Tuning a nanobody against the exodeoxyribonuclease 7 small subunit

Target, the exodeoxyribonuclease 7 small subunit from Cyanophyceae: MTKNDVKKNLEDLSFEEQLQRLEEIVEILDDGEAPLDEMLALYEEGMKRSHHCREYLEKAEQKVTLIQNNI

Starting nanobody (VHH): EVQLVESGGGLVQPGGSLRLSCAASGRYANPGLMAWFRQAPGQEREFVAGINVLIDRTLYADSVRGRFTNSRDNSKNTLYLQMNSLRAEDTAVYYCAATYATSDTIDFDPSYFYYWGQGTLVTVSS

Computed backbone of the complex, before any changes:
């Protein structure tokens, strides 16, 4: 491991970065030309990116609900 | 598919420096992991340095740590290997490698990398 590892893992990417990565993964999988083992690895990564994006949106929805309840 | 082209190899004296480039092009030219490997005559291909492109995290083999610097220009999709304090034992064909998938851990096994350049020869000799 080298310096500049302040961001520890892929889960620390911003929502926009996570979503952009998910969109890229989907495009590669739709083309279907990658080797099978790479496609399986991409599918596994895509599930993690999708889960993170869903969690982020759920928290944002909760935040909006709290704001509306306090107005 | 990503296509990788290495350049910058050549003959250099011990203690010298050399900078290798790996240009990524083609459809989906933004891989998740990129790495340098090298192969000396009569030896197996060995890991030199790698980068997780998404989080900009680099890793080095112990034999090159402190002498080689891996970096990437995101705007050009180009991976660089700055090699300083070169030694005769660094003589090898250097390969750029990539895979689209990534994880939180860079895997050193060449079988995890699906896209390879043709290699560039580095010779360190008096």
């Amino acid at each position: 491991m080298t310096k500049n590892d302040v961001k520890k893992n892929l889960e620390d990417l911003s929502f926009e970065e996570q979503l952009q990565r998910l969109e890229e993964i989907v495009e590669i999988l739709d083309d279907g030309e990658a080797p099978l083992d790479e496609m399986l690895a991409l599918y596994e990564e895509g599930m993690k990116r999708s889960h993170h994006c869903r969690e982020y949106l759920e928290k944002a929805e909760q935040k909006v609900t709290l704001i509306q309840n306090n107005i | 598919e990503v296509q990788l082209v290495e350049s910058g190899g050549g003959l250099v004296q011990p203690g010298g420096s050399l900078r290798l480039s790996c240009a990524a092009s083609g459809r989906y030219a933004n891989p998740g992991l990129m790495a340098w490997f090298r192969q000396a005559p009569g030896q197996e291909r060995e890991f030199v340095a790698g980068i997780n492109v998404l989080i900009d995290r680099t890793l080095y083999a112990d034999s090159v740590r402190g002498r080689f610097t891996n970096s990437r220009d995101n705007s050009k999709n180009t991976l660089y290997l700055q090699m300083n304090s070169l030694r005769a034992e660094d003589t090898a064909v250097y390969y750029c490698a990539a895979t689209y998938a990534t994880s939180d851990t860079i895997d050193f096994d060449p079988s995890y990398f699906y896209y390879w350049g043709q290699g560039t020869l580095v010779t360190v000799s008096s």

The site combined a target loop around Asn9 and Leu10 with a helical surface where Ile28, Ala41 and Leu42 lay among Arg21 and several acids, including Glu24, Asp31, Glu38 and Glu45. The binder's CDR1 sat by Asp31, CDR2 by the loop and Arg21, and CDR3 reached from Leu10 across to Pro35 and Glu38. Numbering is sequential along each chain, without an antibody scheme.

All structures and binding effects here were computed, and none is an experimental result. Each round made swaps in the best binder so far, called the reference, and was compared with it.

1. Gly32Ala + Leu54Tyr. Gly32 in CDR1 only grazed the target's Arg21, while Leu54 in CDR2 rested against target Leu10 and Arg21. Predicted binding was weaker, so the start remained the reference. Ala32 still just brushed Arg21. Tyr54 kept Arg21 and hydrogen-bonded to target Glu24 but left Leu10, possibly a poor trade of a buried hydrophobic contact for a polar one.

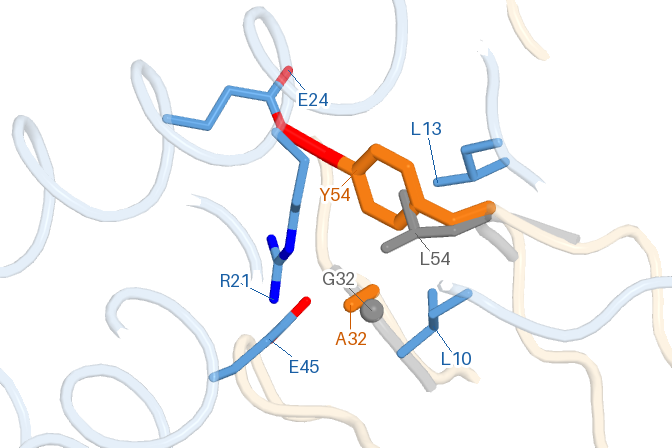
Leu54Tyr + Gly32Ala near target Leu10, Arg21 and Glu24, with old side chains gray, new ones orange and target residues blue. Only one of the repeated predictions is pictured each time, with dashes for its possible hydrogen bonds; the discussion ignores those that don't recur across predictions.

2. Tyr114Arg + Tyr115Asn. In CDR3, Tyr114 lay across the target's Pro35, Asp37 and Glu38, and Tyr115 both touched and hydrogen-bonded to Glu38. The pair made predicted binding much weaker and was dropped. The model could not place this binder reliably, so there were no new contacts to read. The two rings may have supplied a surface that arginine and asparagine could not replace.

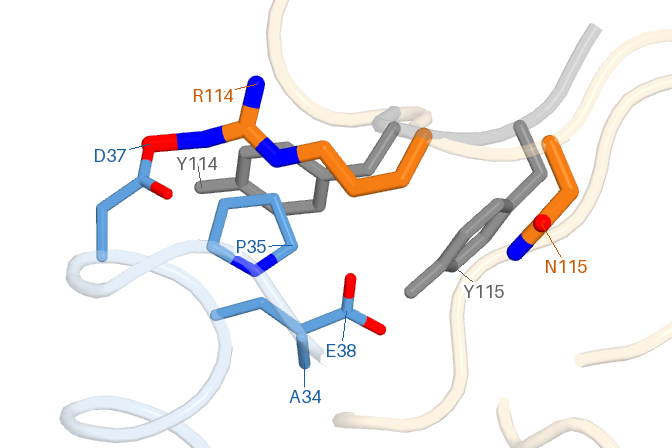
Tyr114Arg + Tyr115Asn beside target Pro35, Asp37 and Glu38.

3. Gly32Ala + Val53Arg + Thr102Ser. Gly32 skimmed the target's Arg21, and Val53 in CDR2 had no consistent partner. Thr102 in CDR3 touched target Leu10 and made a backbone hydrogen bond with Glu45. Predicted binding came out stronger, and this became the reference. Arg53 formed a salt bridge with target Glu24, despite sitting near the like-charged Arg21. Ser102 kept the Glu45 bond, and Ala32 changed little. The salt bridge was the likeliest contributor, although no variant isolated it.

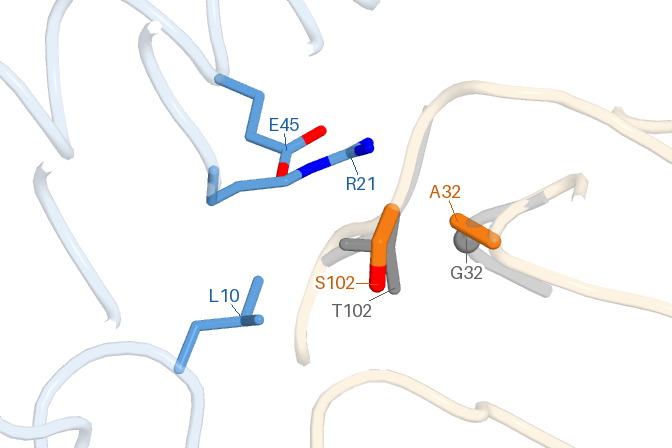
Thr102Ser + Gly32Ala with target Leu10, Arg21 and Glu45.

4. Arg27Tyr + Asp104Leu. Arg27 in CDR1 had a salt bridge with the target's Asp31. Asp104 in CDR3 leaned on target Asn9 and hydrogen-bonded to the Leu10 backbone. The result was weaker predicted binding, and neither swap was kept. Tyr27 still hydrogen-bonded to Asp31 but had no charge to pair with it. Leu104, whose side chain cannot hydrogen-bond, lost its hold on the loop. Either loss could have been responsible.

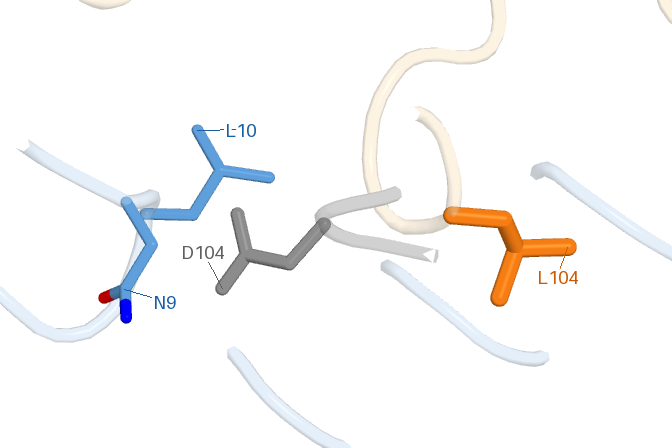
Asp104Leu next to target Asn9 and Leu10.

5. Ala32Ser + Leu54Ser. Ala32 was at the fringe of the target's Arg21, and Leu54 covered target Leu10 and Arg21. Predicted binding fell sharply, leaving the reference unchanged. No dependable arrangement of the complex emerged. Losing leucine's nonpolar surface might have mattered, but without contacts that stayed a guess.

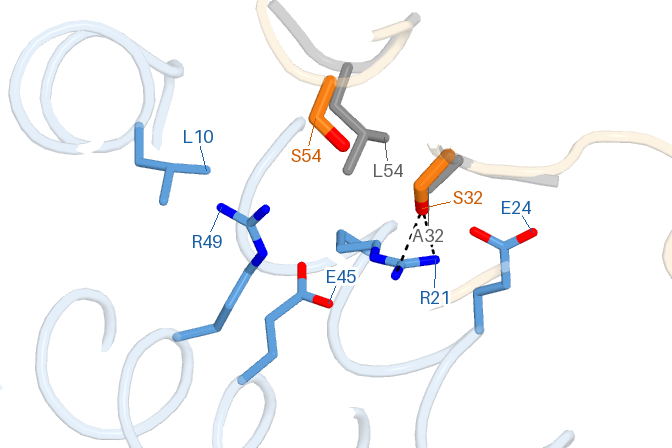
Leu54Ser + Ala32Ser near target Leu10, Arg21 and Glu24.

6. Tyr28Lys + Ser103Met. Tyr28 in CDR1 lay against the target's Glu27, Ile28 and Asp31 and hydrogen-bonded to the Glu27 backbone. Ser103 in CDR3 hardly reached target Leu10. Predicted binding was about the same, so the reference stood. Lys28 found no lasting partner, and Met103 stayed marginal. However, the binder's Arg27 and Ala29 picked up target Ile28, and Arg27 added a salt bridge to Glu38 as binder Thr99 lost its bond there. This rearrangement may have offset the missing ring.

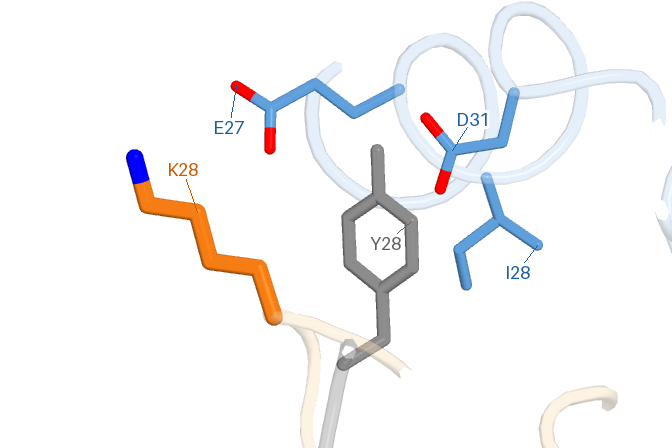
Tyr28Lys beside target Glu27, Ile28 and Asp31.

7. Arg27Lys + Ser102His + Tyr114Asn. Arg27 paired with the target's Asp31, Ser102 had the backbone bond with target Glu45, and Tyr114 spanned target Pro35, Asp37 and Glu38. Together the swaps weakened predicted binding and were set aside. Lys27 preserved the salt bridge, but His102 touched Leu10 without the Glu45 bond. Asn114 lost Asp37, and the binder's Ala101 left target Ala41. The contacts thus pointed more toward CDR3 than toward the lysine.

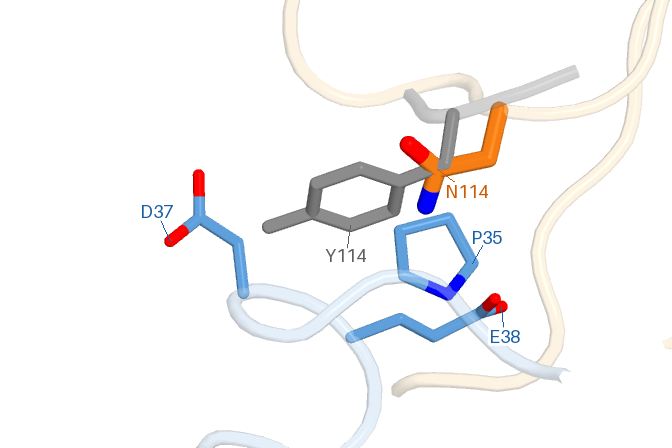
Tyr114Asn with target Pro35, Asp37 and Glu38.

8. Leu54Asp + Asp104Asn. Leu54 sat against the target's Leu10 and Arg21, while Asp104 held target Asn9 and the Leu10 backbone. Predicted binding hardly moved, and the reference was retained. Asp54 made only glancing contacts. Asn104 kept the backbone bond, settled against Leu10 and added a hydrogen bond to target Glu11, an acid better suited to an amide than to another carboxylate. A gain there may have masked a loss at 54, but leucine was evidently not indispensable.

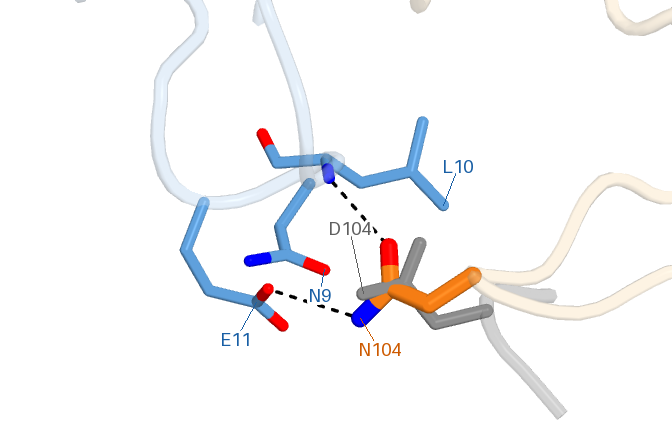
Asp104Asn among target Asn9, Leu10 and Glu11.

9. Ile55Leu + Thr99Asn + Tyr114Arg. Ile55 in CDR2 lined the target's Lys8, Asn9 and Leu10. Thr99 in CDR3 hydrogen-bonded to target Glu38, and Tyr114 covered Pro35, Asp37 and Glu38. Predicted binding was far weaker, and the set was discarded. Leu55 kept the loop contacts, but Asn99 scarcely met Glu38. Arg114 gained a salt bridge to Asp37 while leaving Pro35 and Glu38, and binder Tyr115 no longer lay against Glu38. One new charge pair apparently could not repay a loosened grip on that glutamate.

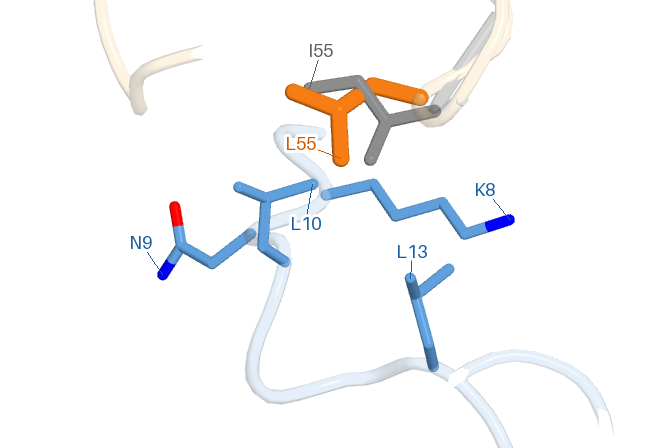
Ile55Leu along target Lys8, Asn9 and Leu10.

10. Tyr28His + Ala101Val. Tyr28 contacted the target's Glu27, Ile28 and Asp31, and Ala101 in CDR3 faced target Ala41 and Leu42. This pair strengthened predicted binding and became the new reference. His28 kept the same neighbours without the hydrogen bond to the Glu27 backbone. Val101 held Ala41 and Leu42 and also reached Glu38, while binder Asp104 closed up against target Leu10. Valine's extra methyl groups plausibly filled the hydrophobic patch better, though histidine may have contributed too.

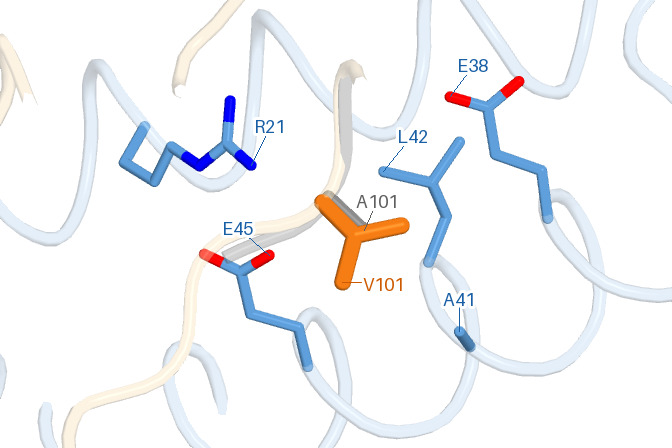
Ala101Val facing target Glu38, Ala41 and Leu42.

11. Arg53Ile + Ser102Glu. Arg53 bridged to the target's Glu24. In this reference, Ser102 touched target Leu10 as well as bonding with Glu45. A large drop in predicted binding followed, so both swaps were rejected. Ile53 had no stable contact, Glu102 lost the Glu45 bond, and binder Asp104 came off the target loop. Removing a positive charge while adding a negative one probably suited this acidic surface badly.

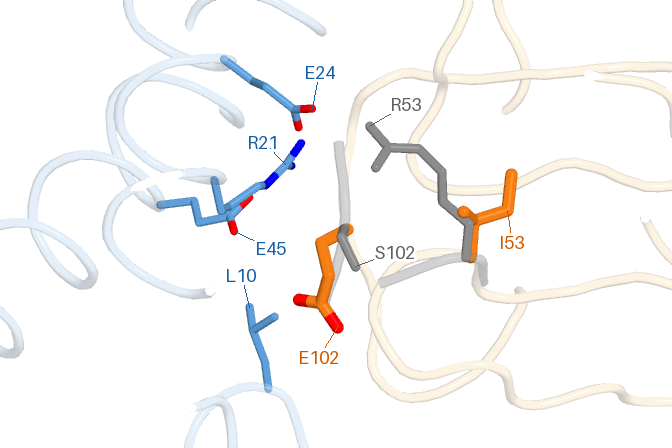
Ser102Glu + Arg53Ile with target Leu10, Arg21, Glu24 and Glu45.

12. Thr99Trp + Tyr114Leu + Tyr115Arg. All three original residues met the target's Glu38, Thr99 and Tyr115 through hydrogen bonds, and Tyr114 also covered Pro35 and Asp37. Binding was predicted to be weaker, and the reference stayed. Trp99 touched Glu38 without bonding to it, Leu114 kept only Pro35, and Arg115 formed a salt bridge with Glu38. Again, a charge pair seemed not to make up for lost hydroxyls and tyrosine rings.

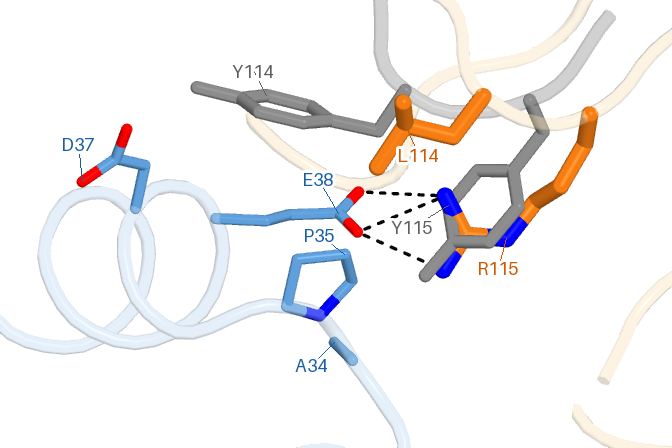
Tyr114Leu + Tyr115Arg beside target Pro35, Asp37 and Glu38.

13. Ile55Val + Ser102Ala. Ile55 ran along the target's Lys8, Asn9 and Leu10, and Ser102 met target Leu10 and Glu45. There was essentially no change in predicted binding, and the swaps were not adopted. Val55 and Ala102 reproduced those contacts. The Glu45 bond used the binder's backbone, which would explain why serine's hydroxyl was expendable.

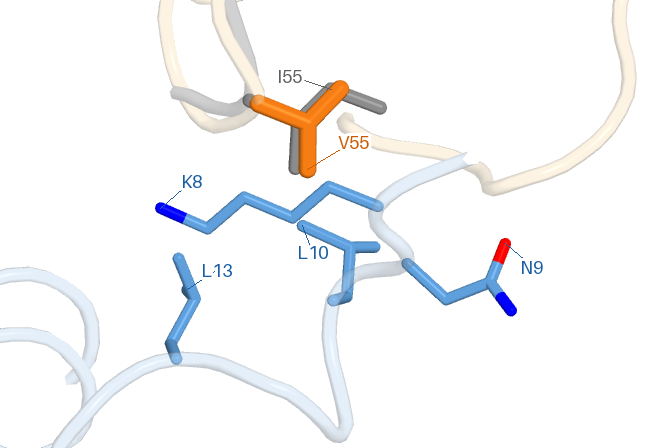
Ile55Val along target Lys8, Asn9 and Leu10.

14. Arg27Leu + Ser102Asn + Tyr114Asn. Arg27 held the target's Asp31, Ser102 met target Leu10 and Glu45, and Tyr114 lay over target Pro35, Asp37 and Glu38. Predicted binding weakened greatly, and nothing was carried forward. Leu27 lost Asp31, Asn102 lost the Glu45 bond, and Asn114 had just a hydrogen bond to Glu38, while binder Thr99 lost its own. Compared with the similar set in round 7, the missing charge at 27 may have deepened the fall, although other positions also differed.

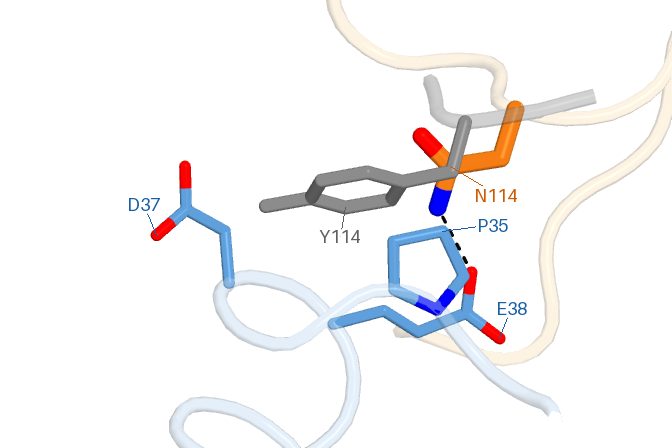
Tyr114Asn near target Pro35, Asp37 and Glu38.

15. Tyr100Leu + Ser102Ala. Tyr100 in CDR3 nestled against the target's Ile28, Glu38 and Leu42, with backbone hydrogen bonds to Arg21 and Glu38. Ser102 met target Leu10 and Glu45. Predicted binding stayed roughly level, and so the reference held. Leu100 and Ala102 kept all those contacts, though binder His28 slipped off target Glu27 and Tyr114 off Pro35. Position 100 seemed to need a well-placed backbone and fitting hydrophobic bulk more than a ring.

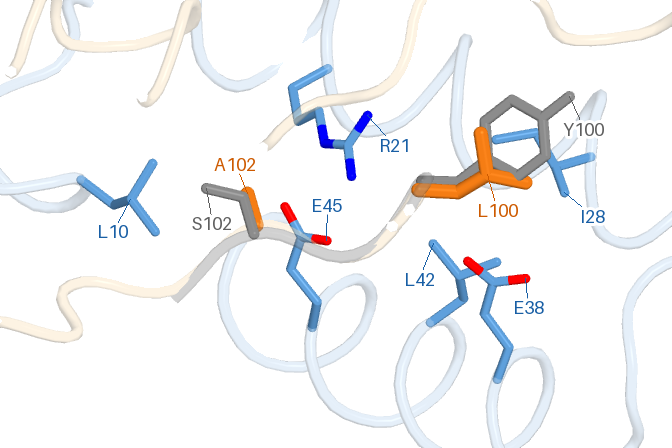
Tyr100Leu + Ser102Ala among target Leu10, Arg21, Ile28, Glu38, Leu42 and Glu45.

16. Arg27Tyr + Thr99Asp + Tyr115Leu. Arg27 formed the salt bridge with the target's Asp31, while Thr99 and Tyr115 hydrogen-bonded to target Glu38. The combination gave much weaker predicted binding and was not kept. Tyr27 merely rested on Asp31, Leu115 lost contact, and Asp99 put a negative charge next to Glu38. The binder's Tyr100 also stopped lying against that glutamate. Replacing hydrogen bonds with repulsion was a likely part of the cost.

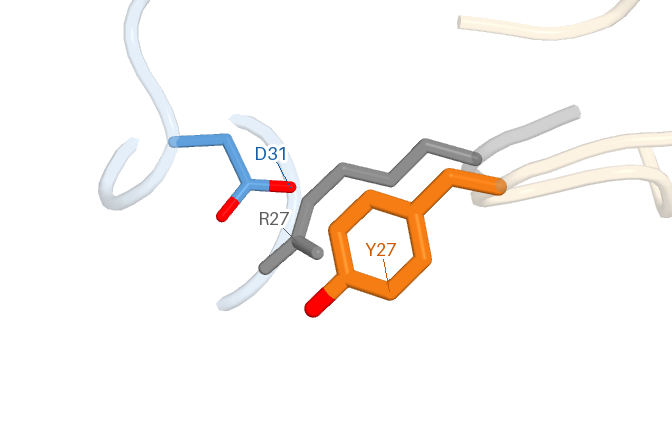
Arg27Tyr next to target Asp31.

17. Tyr100Trp + Asp104Gly + Tyr114Ala. Tyr100 sat against the target's Ile28, Glu38 and Leu42, Asp104 gripped target Asn9 and Leu10, and Tyr114 covered target Pro35, Asp37 and Glu38. Predicted binding ended up far weaker, and the reference remained. Trp100 kept its backbone bonds but fitted less closely to Glu38, Gly104 let go of the loop, and Ala114 made only faint contact. The binder's Ser102 and Tyr115 lost their hydrogen bonds too, suggesting that CDR3 had loosened as a whole.

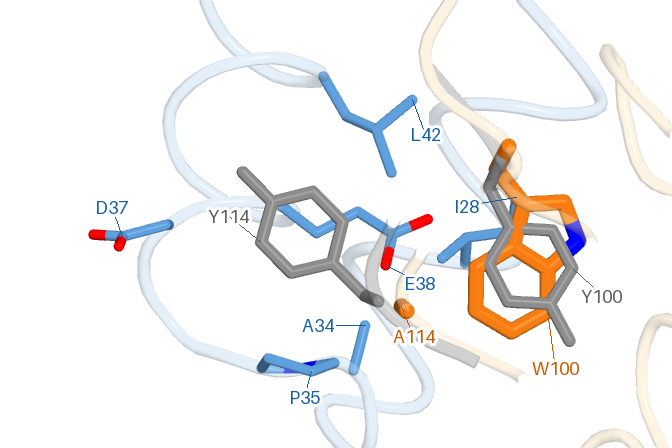
Tyr100Trp + Tyr114Ala with target Ile28, Pro35, Asp37, Glu38 and Leu42.

The best design was the one from round 10, carrying Tyr28His + Gly32Ala + Val53Arg + Ala101Val + Thr102Ser. Its predicted binding was much stronger than the start's, with moderate confidence in the modelled interface.

Final nanobody: EVQLVESGGGLVQPGGSLRLSCAASGRHANPALMAWFRQAPGQEREFVAGINRLIDRTLYADSVRGRFTNSRDNSKNTLYLQMNSLRAEDTAVYYCAATYVSSDTIDFDPSYFYYWGQGTLVTVSS

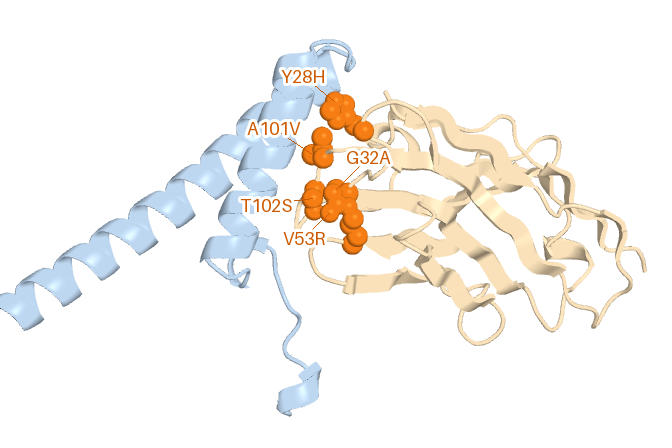
The whole final complex, with the target pale blue, the binder pale orange and side chains that differ from the start as orange spheres.

Since swaps always came in groups, the preferences at individual positions were inferences. The predictions favored a CDR3 built around the target's Glu38, with hydroxyls from binder Thr99 and Tyr115 and the Tyr114 ring lying over target Pro35 and Asp37. Every set that changed one of those binder residues weakened predicted binding. The patch at target Ile28, Ala41 and Leu42 suited tyrosine or leucine at binder position 100 and valine at 101. At 102, small serine or alanine preserved the backbone bond with Glu45, whereas histidine, asparagine and glutamate did not.

Around that core, the predictions favored positive charges at binder positions 27 and 53, facing target Asp31 and Glu24. The target's Leu10 loop suited an aliphatic residue at 55 and a hydrogen-bonding aspartate or asparagine at 104. Position 28 looked more forgiving, and leucine remained the safest choice at 54. They argued against acids at 99 or 102, stripping the polar group from 104, and trading the CDR3 tyrosines for arginines simply because the target is acidic.